Biochemist: The target is an isocitrate/isopropylmalate family dehydrogenase from Veillonellaceae.

Target sequence: MAKHIVVIPGDGIGEEITAGAVKVLEKIDEVCHIGLTFEKKPAGGTAYDLCGSPLPEDTIEAAKKADAILFGAVGGDKWDNVDPKLRPEQAVLGLRKALGLYVNLRPVKVPEVLAEYSPLKPDIVT

Starting minibinder: SETFPVSDDLILEISIEELSEKENLYKIKAILIDEDGEEETYYFYAQAFKDENGELKFFLEAYPEN

Here is the predicted structure of the unmutated complex.
């Protein structure tokens, strides 16, 4: 029961954050024995530079076949003068549309104000 | 939340918050803690959906702590 993950780093810090995310997923897989496989596909400004589109058809097809998509980040000043329809941010909108995701997935940032641990700070012991 | 020993000197702590049952939307926080107590925090937003064949799939967006 292997699971296939398409990793889409995108642009800028997207490579670093998806690399960290893959590291987390690989460690989870070692513990849980899921059988994860990873396939990297381009999107955003990087993909625009490579093939003229921020969302190549190969990326869409891989995402549709995968069990999960790990999306990083798209955008950068380098592409500010590109036709708005070809700008990096179009990649995430187009991918969600192609996958049938009509719900806004805009992250909701909840303040990291933990339920203020009183003096009973957790003892995290391994 | 749950913690996992990832290696002899690395701990993984994971917590999952359901943001919307109707939309199958979740926030996942993962913390990697080394033996020196240095932490790296990763956030994911995940939405579960079914493809045209009815297979369950996930769309994850990773972003840095801030």
């Amino acid at each position: 029961m292997a699971k296939h993950i398409v990793v889409i780093p995108g642009d800028g810090i997207g490579e670093e954050i998806t690399a960290g995310a893959v590291k987390v997923l690989e460690k989870i897989d070692e513990v849980c024995h899921i059988g994860l496989t990873f396939e990297k596909k381009p999107a955003g400004g990087t993909a625009y530079d490579l093939c003229g589109s921020p969302l190549p058809e190969d990326t869409i097809e891989a995402a549709k076949k995968a069990d999960a998509i790990l999306f990083g980040a798209v955008g950068g000043d380098k592409w500010d003068n590109v036709d708005p329809k070809l700008r990096p941010e179009q990649a995430v909108l187009g991918l969600r549309k192609a996958l049938g995701l009509y719900v806004n997935l805009r992250p909701v940032k909840v303040p990291e104000v933990l339920a203020e641990y009183s003096p009973l700070k957790p003892d995290i012991v391994t | 939340s749950e913690t996992f020993p990832v290696s002899d000197d690395l701990i993984l702590e994971i917590s999952i918050e359901e943001l919307s049952e109707k939309e199958n939307l979740y926030k996942i926080k993962a913390i990697l803690i080394d033996e020196d107590g240095e932490e790296e925090t990763y956030y994911f937003y995940a939405q579960a959906f079914k493809d045209e064949n009815g297979e369950l799939k996930f769309f994850l967006e990773a972003y840095p702590e801030n």

Structural biologist: Every structure and binding outcome here is a prediction, with no measurement behind it.

Biochemist: The first step puts K29H and F58I into the binder. Which binds more strongly, this variant or the starting design, our incumbent?

Structural biologist: Neither; they are predicted to be equivalent, so the incumbent stays. Position 29 makes no steady contact either way. Binder residue 58, on strand 5, hydrogen-bonds through its backbone to target D67 and I69, pairing with a target strand. Isoleucine keeps those bonds, so the ring seems dispensable.

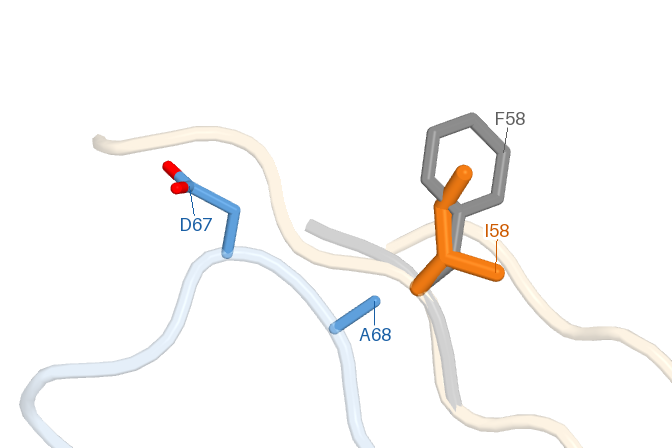
Binder substitution F58I near target D67 and A68, with the old side chain gray, the new one orange and target residues blue. Only one of the repeated predictions is pictured each time, with dashes for its possible hydrogen bonds; the description keeps to bonds found in a majority of the models.

Biochemist: A colleague thinks L32K with E61D and A62T binds more poorly than the incumbent. Is that so?

Structural biologist: Yes, by prediction, and no reliable pose emerges. In the incumbent, binder L32 on strand 3 rests against target K23 and V24, E61 grazes target F71, and A62 bonds to that residue's backbone. A charge in place of leucine may disturb a hydrophobic contact, but any of these substitutions could be responsible.

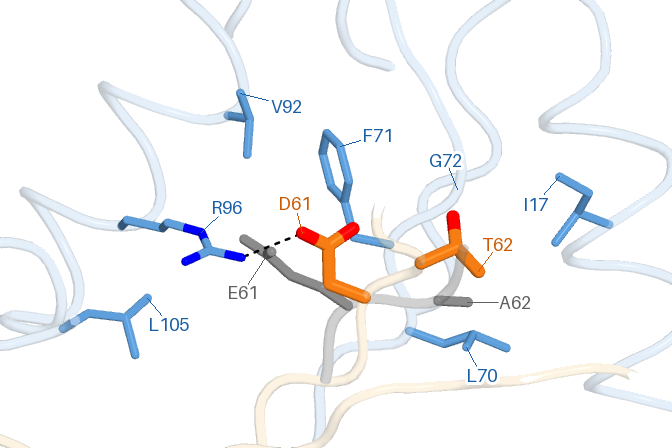
Binder A62T and E61D, with target residues including I17, L70, F71 and R96.

Biochemist: Do K27E and K57L make the binder hold more tightly?

Structural biologist: No, about as tightly in the model, so neither is kept. Binder position 27 stays off the interface. Leucine at 57 still touches target D67 but gives up the lysine's hydrogen bonds to the target backbone at K64 and A66. The pose shifts, and new contacts with target V108, K109 and P111 may compensate.

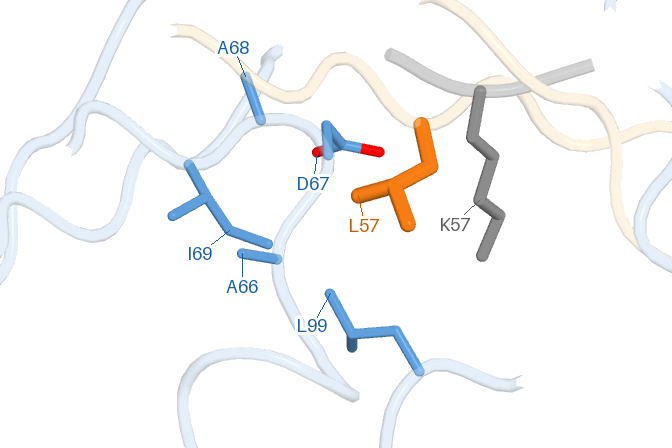
Binder K57L near target A66, D67 and A68, with the old binder laid onto the new pose.

Biochemist: True or false: I14V with Y43E binds less tightly than the incumbent.

Structural biologist: False; predicted binding is roughly equal, and the incumbent stands. On binder strand 2, the shorter valine loses isoleucine's contact with target I28, apparently at little cost. Position 43 has no steady partner before or after.

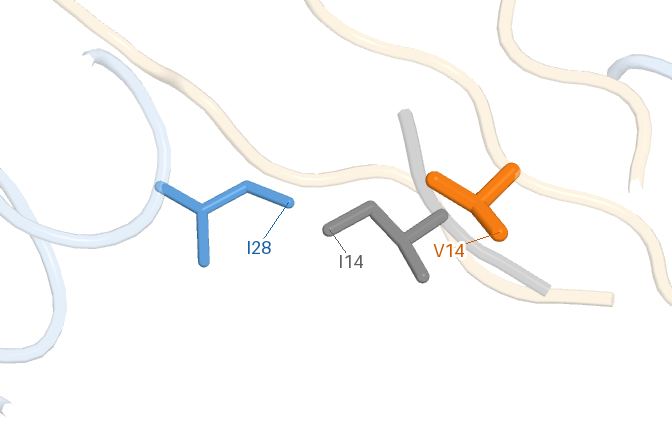
Binder I14V beside target I28.

Biochemist: Rank F49A with E61D against the incumbent.

Structural biologist: The incumbent is predicted to bind more strongly, and the variant finds no dependable pose. Binder F49 on strand 4 covers target L99 and L101, and alanine would probably leave those leucines exposed. But E61D, shortening a side chain that skims target F71, appears in both weaker variants so far, so I cannot blame F49A alone.

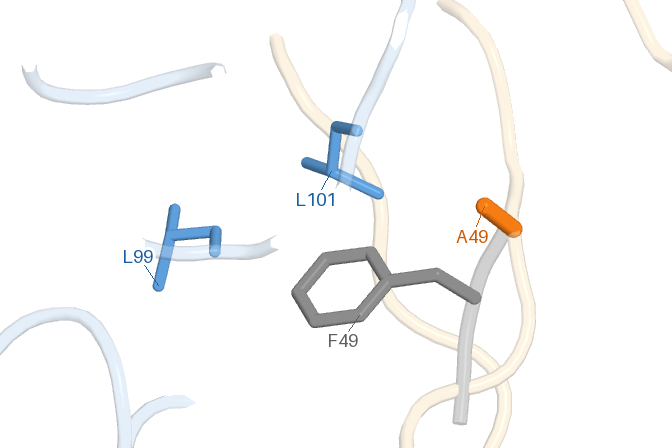
Binder F49A beside target L99 and L101.

Biochemist: My colleague expects E21K, D51N and A62P together to bind more poorly. Do you agree?

Structural biologist: No, the variant is predicted to bind more strongly and becomes the incumbent. Proline has no amide hydrogen, and binder position 62 loses its backbone bond to target F71. In exchange, the ring nestles against target I17, T18, A21 and L70, where a helix meets the strand. That packing is the likeliest gain, though it is not isolated: binder K21 only brushes target P111, and N51 has no steady contact.

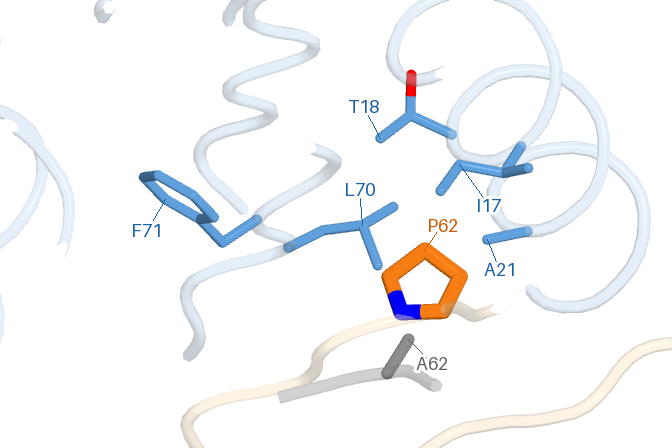
Binder A62P among target I17, T18, A21, L70 and F71.

Biochemist: Does F59Y with L60P bind more tightly than this new incumbent?

Structural biologist: No, far less tightly by prediction, with no trustworthy pose. Binder F59 sits among target I69, F71, L95, R96, L99 and L101, a largely hydrophobic pocket that may resist a hydroxyl. Binder L60 touches target L70 and bonds to the backbone of I69 and F71. Proline there would probably break the strand pairing at its center, although either substitution could do harm.

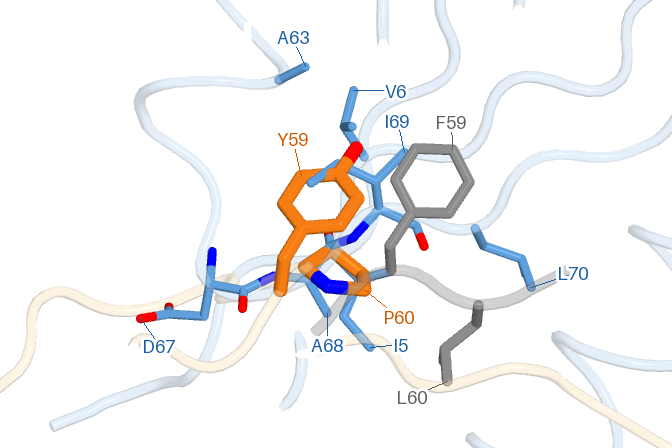
Binder F59Y and L60P near target D67, A68, I69 and L70, with the variant laid onto the earlier design's pose.

Biochemist: True or false: combining E23G, F44A and E61D weakens binding.

Structural biologist: True, as modelled. Binder F44 on strand 4 lies against target A21 and V24, and alanine loses both. Glycine at binder 23 gives up only a faint touch on target R106. The incumbent's E61 now forms a salt bridge with target R96, and aspartate preserves it. I suspect the lost helix packing, especially as binder P62 also slips off target T18.

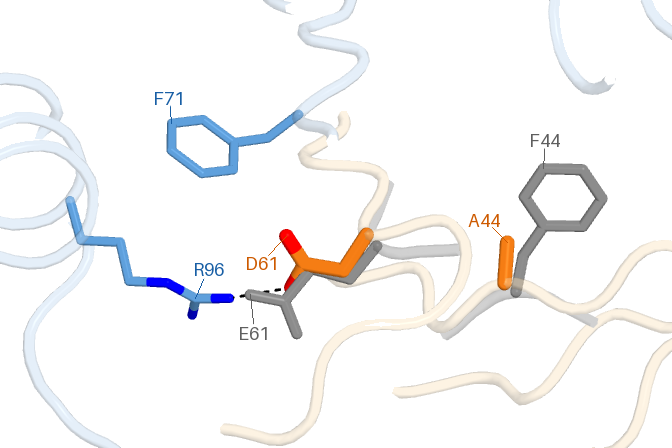
Binder E61D and F44A, with target F71 and R96 and the old binder laid onto the new pose.

Biochemist: Which is stronger, the incumbent or L60W with Y63M?

Structural biologist: The incumbent, by a large predicted margin; the variant has no convincing pose. Binder Y63, in a loop, has no steady contact to lose, which points toward position 60. Tryptophan may be too bulky to sit against target L70 while the backbones stay paired.

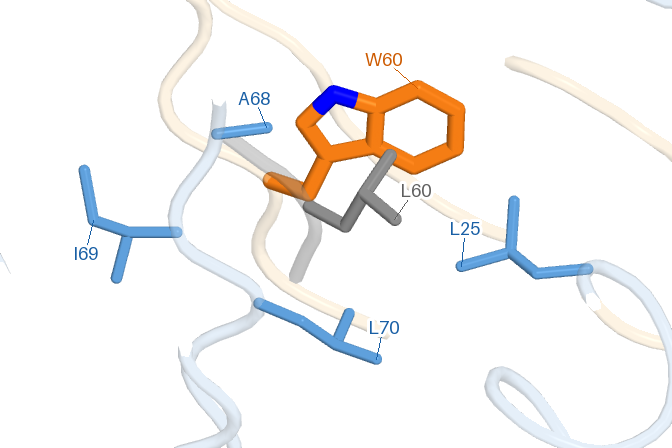
Binder L60W near target L25, A68, I69 and L70.

Biochemist: Is my colleague justified in thinking E40Q, K50Q and F59I bind more poorly?

Structural biologist: Yes, the prediction agrees. Isoleucine at binder 59 only skims target I69, R96 and L99, so it seems to underfill the phenylalanine's pocket. Neutral glutamine at binder 40 also loses a salt bridge to target K23, while Q50 picks up just faint contact with target N104 and R106. Both losses could matter.

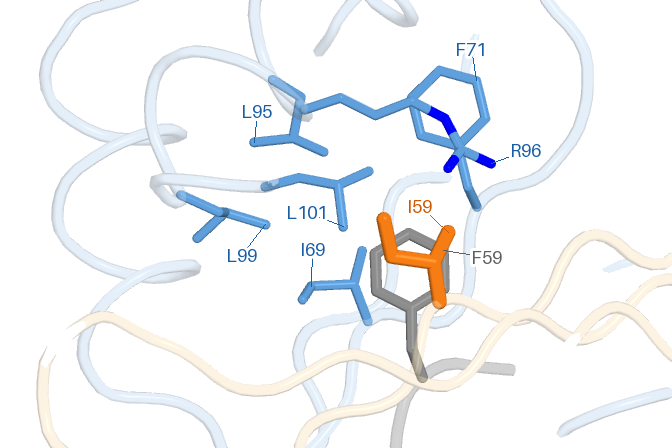
Binder F59I among target I69, F71, L95, R96, L99 and L101.

Biochemist: Does L10N with K57T tighten binding?

Structural biologist: No, computed binding is about the same, and neither is adopted. Asparagine at binder 10 contacts target K27 as leucine does. Threonine at 57 keeps target D67 but loses A66, while binder E52 gains a salt bridge to target K64. As with K57L, the lysine looks replaceable.

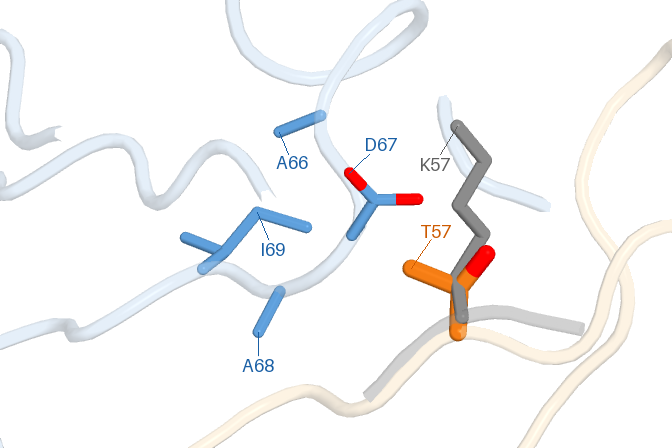
Binder K57T near target A66, D67, A68 and I69, with the old binder laid onto the new pose.

Biochemist: True or false: Y42H with Y63F binds less tightly.

Structural biologist: False; it is predicted to bind more tightly, and both substitutions carry forward. Histidine on binder strand 4 keeps tyrosine's packing against target G20 and V24 but drops its hydrogen bond to K23. Position 63 remains without a steady partner. The pose shifts and binder F44 reaches target L70, but the contacts do not clearly explain the gain.

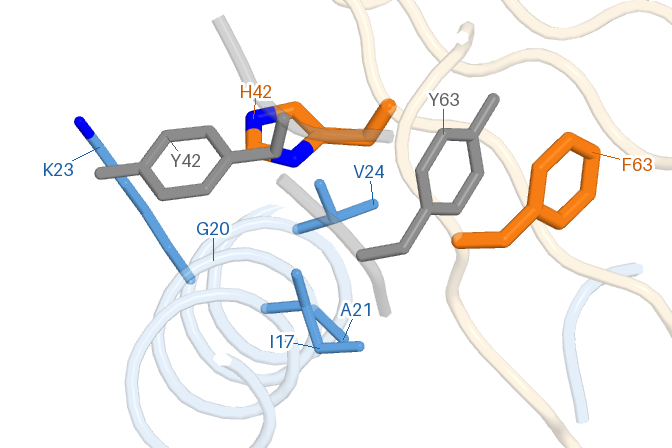
Binder Y42H and Y63F, with target I17, G20, A21, K23 and V24.

Biochemist: How does E35K with L60I rank against the incumbent?

Structural biologist: They look equivalent in the prediction, so the incumbent remains. Binder loop position 35 stays clear of the target. Isoleucine, which suits strands, retains both the backbone bonds to target I69 and F71 and the contact with L70, although binder F44 loses its own L70 contact.

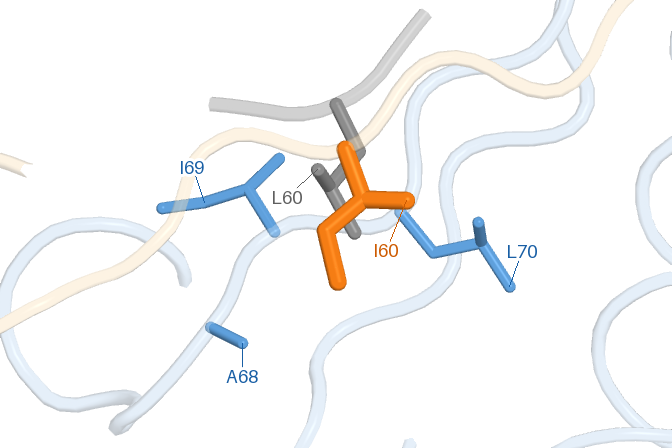
Binder L60I beside target A68, I69 and L70.

Biochemist: My colleague suspects I14T with L60A is a poorer binder. Is it?

Structural biologist: Yes, it is predicted to be weaker. Alanine at binder 60 keeps the backbone pairing but cannot reach target L70. Threonine at 14 loses target I28, as valine did without evident penalty. That implicates position 60, though a polar threonine might carry its own cost.

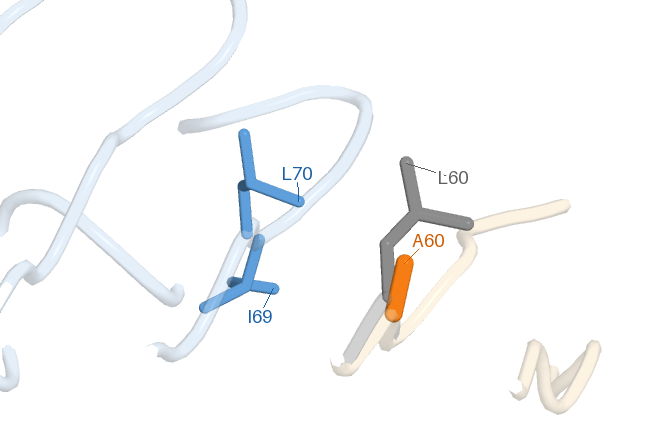
Binder L60A beside target I69 and L70.

Biochemist: Does F4Y with P62V bind more tightly?

Structural biologist: No, less tightly in the model. Valine at binder 62 restores the backbone bond to target F71 and keeps I17, A21 and L70, but loses T18. Tyrosine on binder strand 1 loses phenylalanine's contact with target V31. The recovered bond seems not to repay the lost packing, though I cannot divide the cost between the sites.

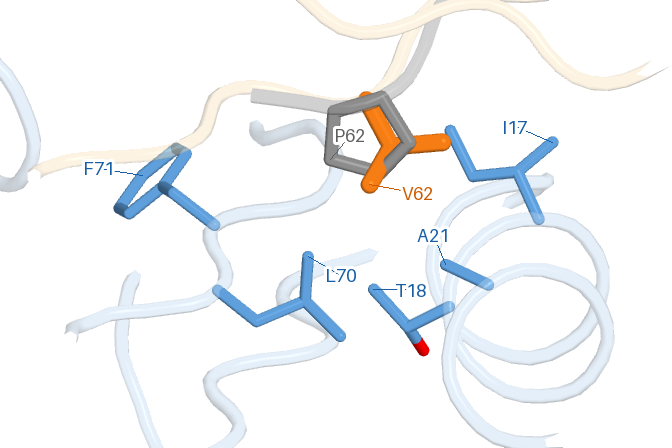
Binder P62V among target I17, T18, A21, L70 and F71.

Biochemist: True or false: L32A with E61A binds less tightly.

Structural biologist: True, and the predicted drop is large. Binder L32 lies across target K23, V24 and K27, whereas alanine just grazes K27. E61A removes the salt bridge to target R96, and binder F59 loses touch with R96 and L99. Weakening the hold on separate target helices at once probably explains the size of the drop.

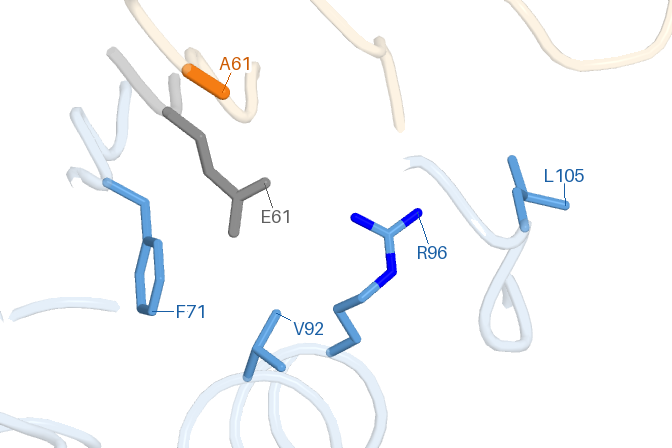
Binder E61A near target F71, V92, R96 and L105.

Biochemist: Which binds more strongly, E2I with F44M or the incumbent?

Structural biologist: The variant is predicted to be stronger and takes over as incumbent. Binder position 2 has no steady contact either way. Methionine at 44 keeps target A21 but loses V24 and L70, so the contacts do not account for the improvement. A flexible side chain might let the binder settle better while supplying bulk that alanine lacks, but E2I could also contribute.

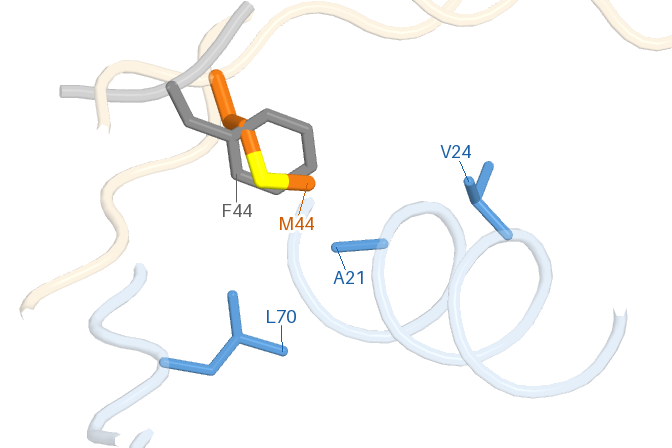
Binder F44M near target A21, V24 and L70.

Biochemist: My colleague thinks L60I with P64I binds more poorly. Is that your reading?

Structural biologist: No, predicted binding is stronger, and both are kept. Binder I60 preserves the strand pairing and the contact with target L70. In the following loop, isoleucine at 64 packs against target I17, whereas proline touches I13, and binder M44 gains target V24 as the pose shifts. Since L60I gave no gain alongside E35K, P64I is the likelier contributor, although the background has changed.

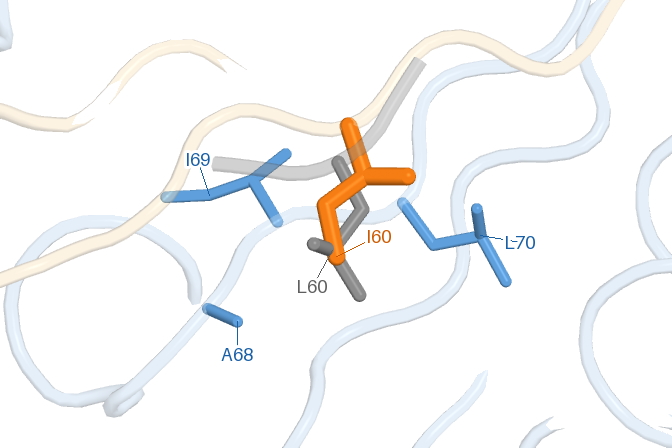
Binder L60I next to target A68, I69 and L70.

Biochemist: Which design is best overall?

Structural biologist: That one, which has a confidently modelled interface and is predicted to bind far better than the start. It carries E2I, E21K, Y42H, F44M, D51N, L60I, A62P, Y63F and P64I.

Final sequence: SITFPVSDDLILEISIEELSKKENLYKIKAILIDEDGEEETHYMYAQAFKNENGELKFFIEPFIEN

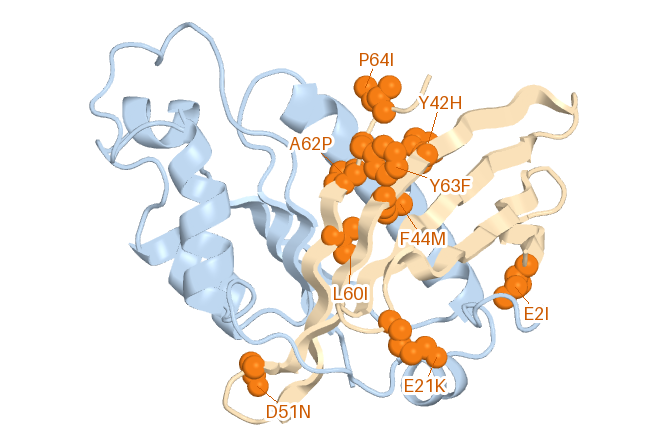
The whole final complex, with the target pale blue, the binder pale orange and side chains that differ from the start as orange spheres.

Biochemist: What does this target want from a binder?

Structural biologist: The predictions favor a strand whose backbone, at binder 58 and 60, pairs with target D67, I69 and F71. Along it, they favor phenylalanine at 59 for the hydrophobic pocket, leucine or isoleucine at 60 against target L70, an acid at 61 for target R96, and proline at 62 against target I17, T18 and A21. Isoleucine at 64 extends that packing.

Around this strand, the favored binder covers the target's helices, with histidine at 42 over G20 and V24, methionine at 44 over A21 and V24, and leucine at 32 against K23 and K27. Binder E40 pairs with target K23, F49 covers target L99 and L101, and F4 meets target V31. Binder positions 10, 57 and 58 appear tolerant of other side chains.

The predictions disfavor proline, tryptophan or alanine at binder 60, tyrosine or isoleucine at 59, lysine at 32, and trimming 32, 44, 49 or 61 to alanine. Aspartate at 61 appears only in weaker variants, even where its salt bridge survives. Because every substitution comes with others, each of these preferences remains an inference.